Antibody substitutions against an XRE family transcriptional regulator

How do you grip a mostly helical surface where leucine and isoleucine lie among serines and charged side chains? A binder has to cover the greasy patches without stranding the polar groups beside them. That was the problem for this antibody Fv, whose target was an XRE family transcriptional regulator from Bacteroidota, possibly just one domain of it.

Target: MLTEIEKFVIGEVKKLRTERNMSQADLALSIGVSIGFIGKVESLRYNSKYNLNHINNIAKTLNISPKDLLPKEHL

Starting Fv: VH: QVQLVQSGAEVKKPGASVKVSCKASGFTISSVQVHWVRQAPGQRLEWMGWIFPVNDNTIYDAKFQGRVTITRDTSASTAYMELSSLRSEDTAVYYCARLRLGRLAFEVWGQGTLVTVSS VL: DIVMTQSPDSLAVSLGERATINCKSSQSLFDSEDGKYALAWYQQKPGQPPKLLIYWASTRASGVPDRFSGSGSGTDFTLTISSLQAEDVAVYYCKQSYDGFTFGGGTKVEIK

Predicted structure:
Amino acid sequence: MLTEIEKFVIGEVKKLRTERNMSQADLALSIGVSIGFIGKVESLRYNSKYNLNHINNIAKTLNISPKDLLPKEHL
Amino acid sequence: QVQLVQSGAEVKKPGASVKVSCKASGFTISSVQVHWVRQAPGQRLEWMGWIFPVNDNTIYDAKFQGRVTITRDTSASTAYMELSSLRSEDTAVYYCARLRLGRLAFEVWGQGTLVTVSS
Amino acid sequence: DIVMTQSPDSLAVSLGERATINCKSSQSLFDSEDGKYALAWYQQKPGQPPKLLIYWASTRASGVPDRFSGSGSGTDFTLTISSLQAEDVAVYYCKQSYDGFTFGGGTKVEIK
């Protein structure tokens, strides 16, 4: 089961990629994962989530700090 | 005219390194992913890795991790692929190619660089 | 890892006749967000780099003649050359881009 912080990160990534007109496929290629992985993560119906290396690569892709994908306060 | 022009053929001994250049003209290299793909004689194409020159982000195929280094010089509109610890099975034509994210396809290819590894 | 299998290995076709090349992936290439398949076809002539023909399984790249078409879904894909021309003699490769990049083994097309 996904935790609250995992759902937060997934939501932020989806919001930011969408704002930049990036598809799930575009993000998958940009961080070296399968298209299906992004789809499963974003569906919230699987126990799929981003690890720290994914978060770092996503931040590089989006040109943001990795901390911008995390909540400012603990949950 | 949009094109990728690669450096010339190389002959290397086992254990050496090779560095192949890929110069873009007719477009800004920093705005696209540059991929490297090789093809051994009589064999299928094999993806090696890519670089996104705008932020220097790189991803390598596991087969080449630790031996391949992909770099760029954006002021020269050039990407580079260096393969170290060469073996005879690394004899191949090495291509650079431009990928367009929204299409997931290699639209523009360099002419290829033959690298021959022999004693 | 996704395995890409092409058939046949080689194909001889008379000028003006239909050539059909098959490509099978070891898993679905379906992109559910876009409703498309992450599959492309390339043509490679001797001494030349590959040339993109088809992307997203069925979309013809710019400048590619209408005689080239792609079809298929799931794991089974087909490249069709409706009326073979002399300049179509080449090796044809499929490539998946669903999880990394994997090319098929190629299909050599010759004139019968």
């Amino acid at each position: 089961m996904l935790t609250e912080i995992e759902k937060f990160v997934i939501g932020e990534v989806k919001k930011l990629r969408t704002e930049r007109n990036m598809s799930q496929a575009d993000l998958a290629l940009s961080i070296g994962v399968s298209i299906g992985f992004i789809g499963k993560v974003e569906s919230l119906r699987y126990n799929s989530k981003y690890n720290l290396n994914h978060i770092n690569n996503i931040a590089k892709t989006l040109n943001i700090s990795p901390k911008d994908l995390l909540p400012k306060e603990h949950l | 005219q949009v094109q990728l022009v690669q450096s010339g053929a190389e002959v290397k001994k086992p254990g050496a390194s090779v560095k192949v250049s890929c110069k873009a003209s007719g477009f800004t290299i920093s705005s696209v992913q540059v991929h490297w793909v090789r093809q051994a004689p009589g064999q299928r194409l094999e993806w090696m890795g890519w670089i996104f020159p705008v932020n220097d982000n790189t991803i390598y195929d596991a087969k080449f991790q630790g031996r391949v280094t992909i770099t760029r010089d954006t002021s020269a509109s050039t990407a580079y692929m260096e393969l170290s610890s060469l073996r005879s099975e690394d004899t191949a034509v090495y291509y650079c190619a431009r990928l367009r994210l929204g299409r997931l396809a290699f639209e523009v290819w360099g002419q290829g660089t033959l690298v021959t590894v022999s004693s | 890892d996704i395995v890409m299998t092409q058939s046949p290995d080689s194909l001889a076709v008379s000028l003006g006749e239909r050539a059909t090349i098959n490509c099978k992936s070891s898993q679905s290439l379906f992109d559910s967000e876009d409703g498309k398949y992450a599959l492309a076809w390339y043509q490679q002539k001797p001494g030349q780099p590959p040339k993109l023909l088809i992307y997203w399984a069925s979309t013809r790249a710019s400048g590619v003649p209408d005689r080239f078409s792609g079809s298929g879904s799931g794991t089974d894909f087909t490249l069709t050359i409706s009326s073979l021309q002399a300049e179509d003699v080449a090796v044809y490769y499929c490539k998946q881009s669903y999880d990394g990049f994997t090319f098929g083994g190629g299909t050599k097309v010759e004139i019968k």

Numbering runs sequentially along each chain, without an antibody numbering scheme. Every structure and outcome here was computed, and none was measured at the bench. Each variant was built on and compared with the working design, meaning the best one so far.

1. The first variant combined heavy G102K with light D31N. Heavy Gly102 had hydrogen bonded through its backbone to target Asp26, and light Asp31 had rested against target Ile35. The pair was predicted to diminish binding sharply and was dropped. No reliable pose emerged. Lysine might have crowded the close backbone approach that glycine allows, but either substitution could have been responsible.

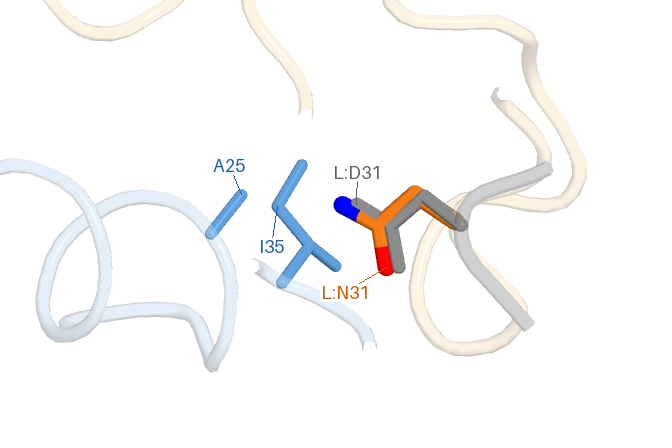
Light D31N laid onto the earlier pose near target Ala25 and Ile35, with the old side chain gray, the new one orange and target residues blue. Only one of the repeated predictions is pictured each time, with dashes for its possible hydrogen bonds; a bond that most other predictions lack is treated as absent in the text.

2. Heavy N55D came with light E33D. Heavy Asn55 had hydrogen bonded to the backbone of target Lys60. Light Glu33 had formed a salt bridge with target Arg17, packed against target Gln24 and bonded to its backbone, despite lying near the like-charged target Glu42. This variant ranked far lower, with no dependable pose. Aspartate keeps glutamate's charge but may have fallen short of Arg17, while at heavy 55 it removed a side-chain hydrogen bond donor.

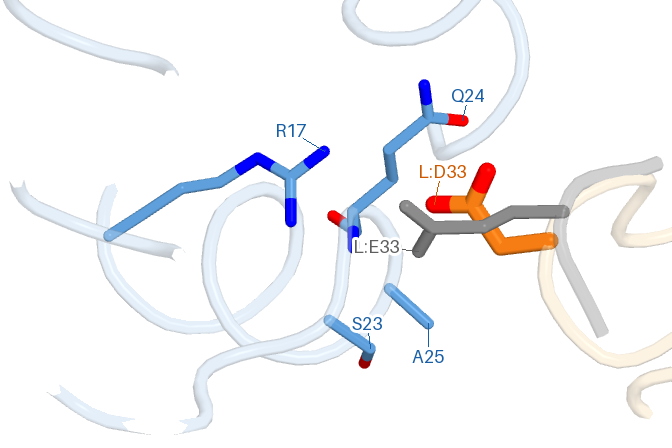
Light E33D overlaid on the earlier pose beside target Arg17, Ser23, Gln24 and Ala25.

3. Heavy L99F altered a CDR-H3 leucine that only grazed target Leu29. It was expected to hurt badly, and the complex could not be placed with confidence. So faint a contact explained little, though a rigid ring may have disturbed the base of the loop.

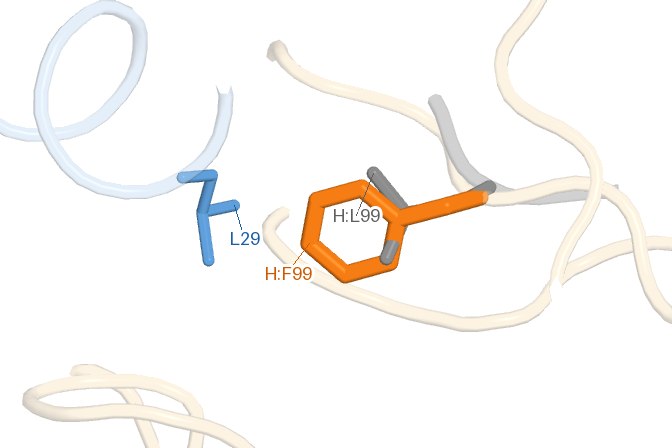
Heavy L99F superimposed on the earlier pose near target Leu29.

4. Heavy L104W and light S97W introduced tryptophans where heavy Leu104 had packed against target Ala25 and Leu29, and light Ser97 had brushed target Leu29 and Ile35. The modelled interaction got weaker, so neither was kept. Heavy Trp104 added target Asp26 to the leucine's contacts, light Trp97 lay against Ile35, and heavy Phe52 reached target Ser30 and Thr61. The extra contact may have come at the price of crowding.

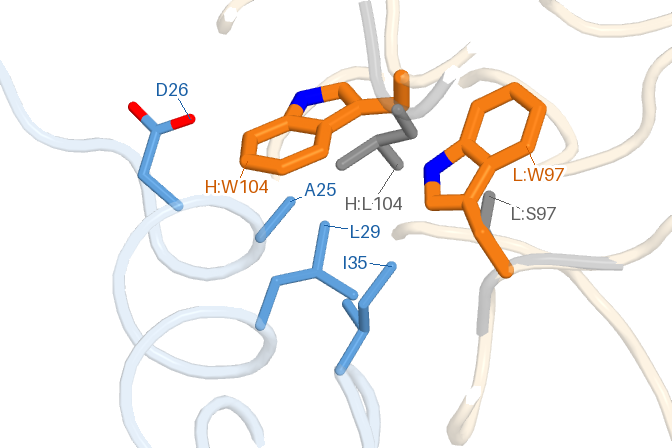
Heavy L104W and light S97W with target Ala25, Asp26, Leu29 and Ile35.

5. Heavy L104V shortened the leucine lying on target Ala25 and Leu29, while light E33N neutralized the partner of target Arg17. Together they were predicted to be very harmful, and the pose became uncertain. Losing the salt bridge was a plausible cause, although this pair could not separate that from the smaller hydrophobe.

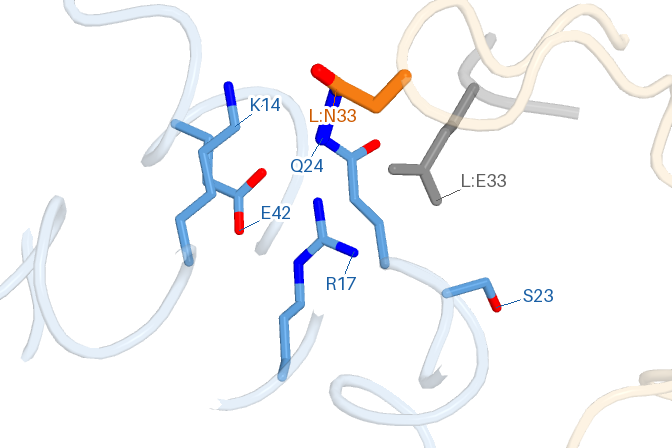
Light E33N with target Lys14, Arg17, Ser23, Gln24 and Glu42.

6. Light D31Y/Y98M changed both residues packed against target Ile35. Light Tyr98 had also touched target Ser34 and Gly36 and hydrogen bonded to the backbones of Ile35 and Gly36. The variant ranked far lower and gave no trustworthy pose. Methionine could in principle keep a backbone bond, so the missing ring or the added bulk at light 31 seemed likelier causes.

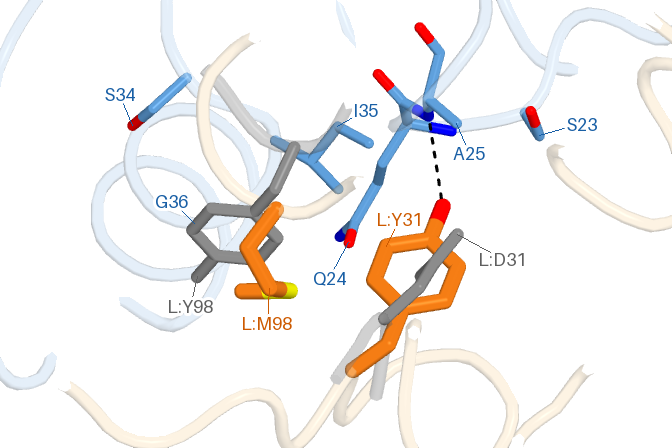
Light D31Y/Y98M near target Ala25, Ser34, Ile35 and Gly36.

7. In heavy L101F/L104R, the first leucine had skimmed target Asp26, Leu29 and Ser30, and the second had covered target Ala25 and Leu29. Predicted binding diminished greatly, leaving no settled pose. A charge on that nonpolar patch was probably costly, and the phenylalanine may have added strain.

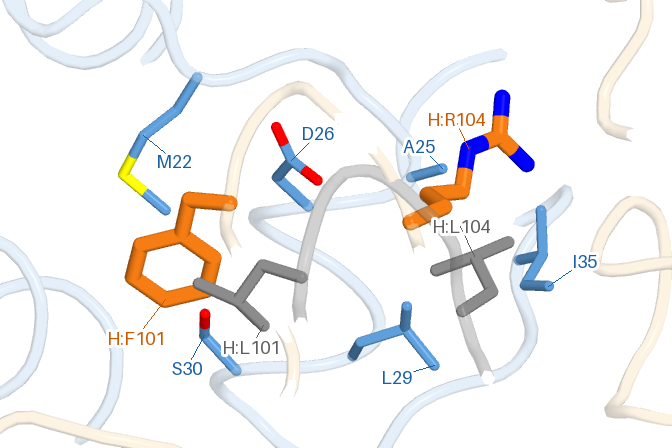
Heavy L101F/L104R around target Ala25, Asp26, Leu29 and Ser30.

8. Heavy N55E and light E33Y replaced the hydrogen bond partner of target Lys60's backbone and the salt bridge partner of target Arg17. The combination was expected to hurt severely, and no convincing complex formed. Glutamate cannot donate a side-chain hydrogen bond as asparagine does, and tyrosine lacks the charge to pair with arginine, so both ends of the interface may have suffered.

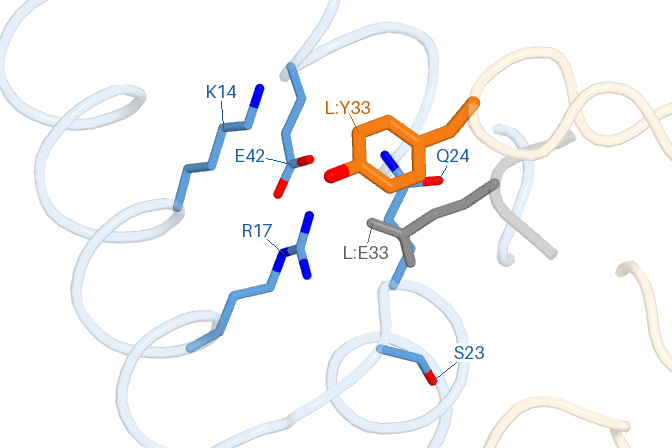
Light E33Y with target Lys14, Arg17, Ser23, Gln24 and Glu42.

9. Heavy N57L swapped out a CDR-H2 asparagine that leaned on target Lys60. It was predicted to boost binding and became the working design. The leucine kept Lys60 and added target Asn57, although heavy Ile59 lost target Ile31 and light Tyr98 lost target Ser34. The asparagine had shown no hydrogen bond to the target, so a hydrocarbon probably suited lysine's aliphatic stem better.

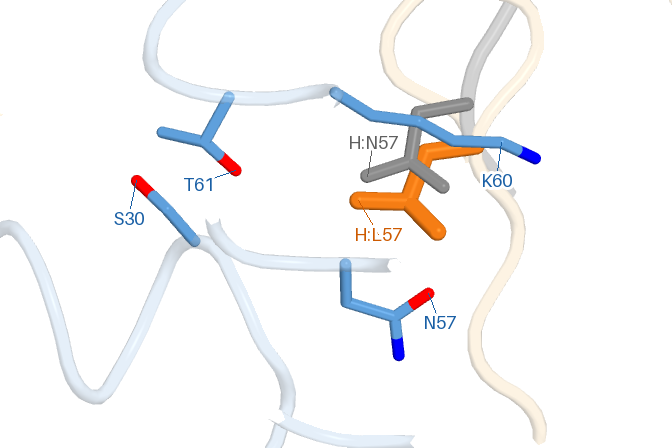
Heavy N57L among target Ser30, Asn57, Lys60 and Thr61.

10. Heavy L57Y/L99Y replaced one leucine lying against target Asn57 and Lys60 and another now packed on target Leu29. This ranked lower and was set aside. Heavy Tyr57 kept its neighbors and hydrogen bonded to target Ser30's backbone, while heavy Tyr99 kept Leu29 and bonded to target Asp26. Some packing was gained elsewhere, but heavy Leu104 lost Leu29 and heavy Ile59 traded target Gly32 for Ile31. The new bonds apparently did not repay the rearrangement.

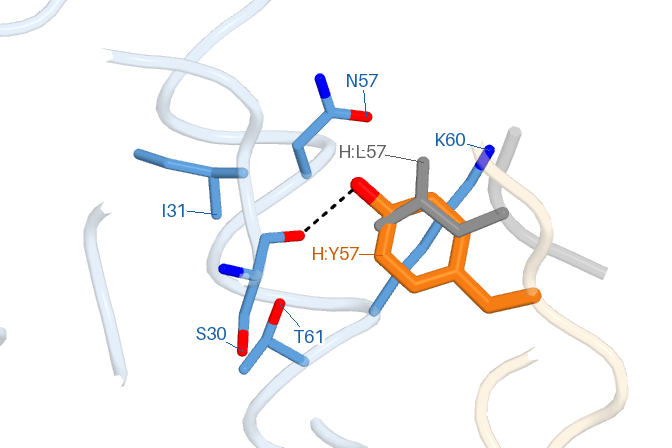
Heavy L57Y with target Ser30, Ile31, Asn57, Lys60 and Thr61.

11. Heavy R100K changed a residue with no consistent target contact, and light D34L changed one at the fringe of target Ser23 and Ala25. The modelled interaction got stronger, and both joined the working design. Light Leu34 settled against Ser23, while heavy Lys100 still made no lasting contact. Trading an unpaired charge for packing may have helped, but an indirect contribution from the lysine remained possible.

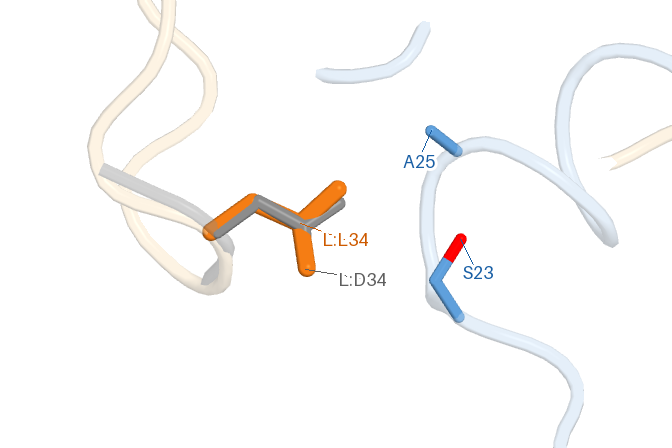
Light D34L beside target Ser23 and Ala25.

12. Heavy G102Y and light E33L altered the glycine bonded to target Asp26 and the glutamate engaging target Arg17 and Gln24. They were predicted to be strongly harmful, and the pose could not be resolved. Leucine could not replace the glutamate's polar bonds, and a ring may not have fitted in glycine's place.

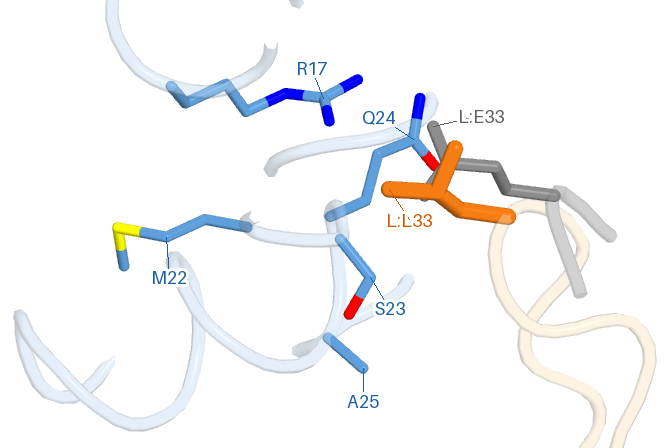
Light E33L laid onto the earlier pose near target Arg17, Ser23, Gln24 and Ala25.

13. Heavy L57Y appeared with light D99V. The leucine had touched target Asn57 and Lys60, and the aspartate target Ser34. This variant ranked far lower and lacked a credible pose. Since heavy Tyr57 had allowed a pose in variant 10, suspicion fell on putting valine beside a polar serine, though the backgrounds differed.

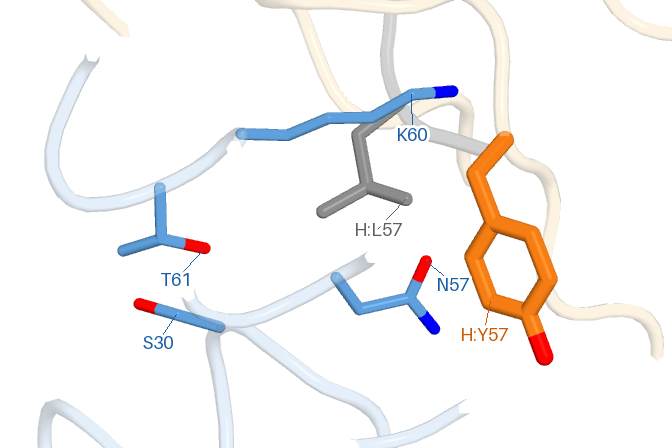
Heavy L57Y overlaid on the earlier pose near target Ser30, Asn57, Lys60 and Thr61.

14. Heavy L99F was tested on the updated working design, where the leucine packed against target Leu29. Again it was expected to hurt badly, with no reliable pose. Alongside variants 3 and 10, this suggested that an aromatic ring fitted poorly here.

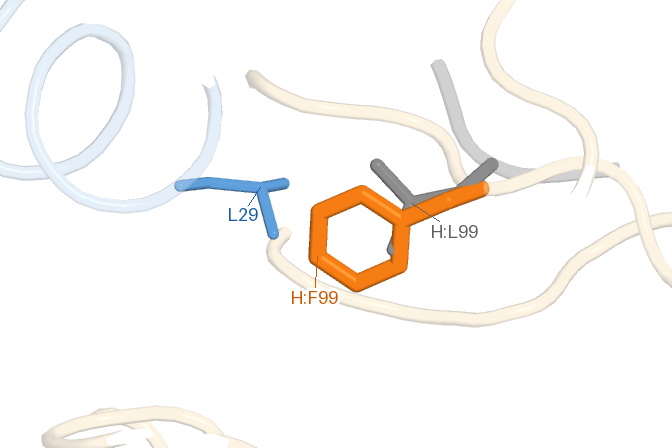
Heavy L99F superimposed on the earlier pose with target Leu29.

15. Heavy L104V/E107D shortened a leucine touching target Leu29 and a glutamate with no stable target contact. The pair was predicted to be helpful and became the working design. Valine kept Leu29, and heavy Asp107 stayed out of steady contact. Heavy Phe52 took over target Ser30 from heavy Trp50, and heavy Asn55 gained hydrogen bonds to target Thr61 and Ser30's backbone. Either substitution may have let the Fv reseat. Valine's acceptability here also pointed toward light E33N as the trouble in variant 5.

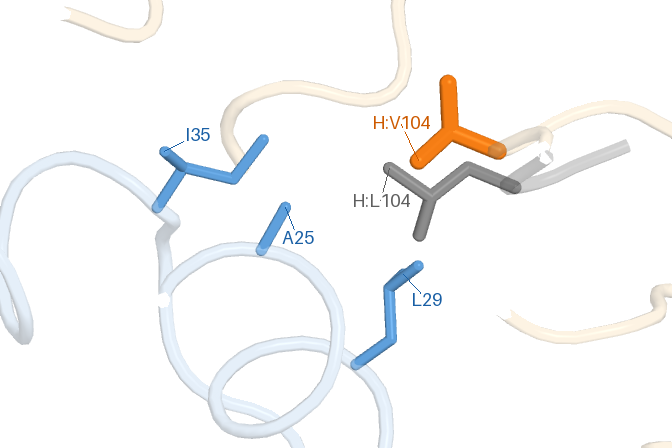
Heavy L104V with target Ala25, Leu29 and Ile35.

16. Heavy Q33I/N55Y replaced two amides. Heavy Gln33 had hydrogen bonded to target Leu29's backbone, while heavy Asn55 had bonded to target Ser30 and Thr61 and touched target Lys60. The modelled interaction got weaker, and the pair was rejected. Heavy Ile33 only grazed Leu29 and Ser30, and heavy Tyr55 lay against Lys60 and target Asn63. Heavy Leu57 and Ile59 also lost target Ile31 and Gly32, respectively. Packing probably failed to make up for the vanished hydrogen bonds.

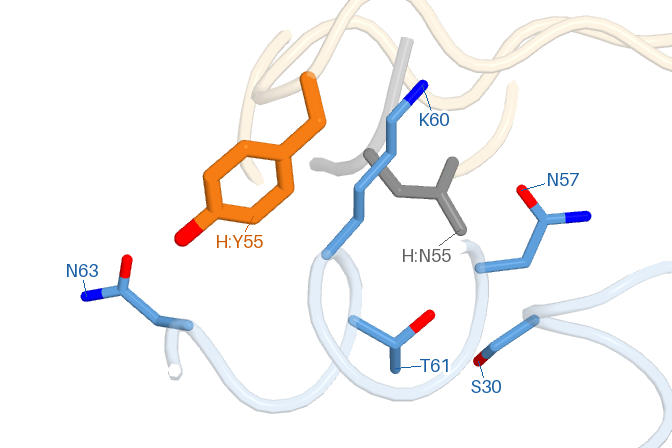
Heavy N55Y near target Ser30, Asn57, Lys60, Thr61 and Asn63.

The best design was variant 15, carrying heavy N57L/R100K/L104V/E107D and light D34L. It ranked far higher than the start, with a confidently predicted interface.

Final Fv: VH: QVQLVQSGAEVKKPGASVKVSCKASGFTISSVQVHWVRQAPGQRLEWMGWIFPVNDLTIYDAKFQGRVTITRDTSASTAYMELSSLRSEDTAVYYCARLKLGRVAFDVWGQGTLVTVSS VL: DIVMTQSPDSLAVSLGERATINCKSSQSLFDSELGKYALAWYQQKPGQPPKLLIYWASTRASGVPDRFSGSGSGTDFTLTISSLQAEDVAVYYCKQSYDGFTFGGGTKVEIK

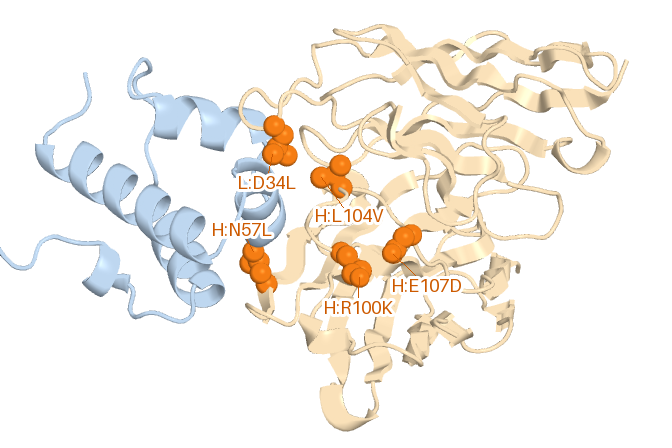
The whole final complex, with the target pale blue, the binder pale orange and side chains that differ from the start as orange spheres.

For this target, the predictions favored modest aliphatic side chains: leucine at heavy 99 and 101 and valine at heavy 104 around target Leu29, leucine at heavy 57 against target Ile31 and Asn57, and leucine at light 34 against target Ser23. Light Phe101 also covered Leu29, and light Asp31 and Tyr98 held target Ile35.

They also favored keeping the polar anchors: light Glu33 for target Arg17 and Gln24, heavy Gly102 for target Asp26, heavy Gln33 for target Leu29's backbone, heavy Asn55 for target Ser30 and Thr61, and light Asp99 beside target Ser34. These were changed only in pairs, so their individual importance remained an inference.

What the predictions argued against was sacrificing those anchors or adding aromatic bulk, most clearly at heavy 99. Every variant that introduced a ring ranked lower, even when it made new contacts.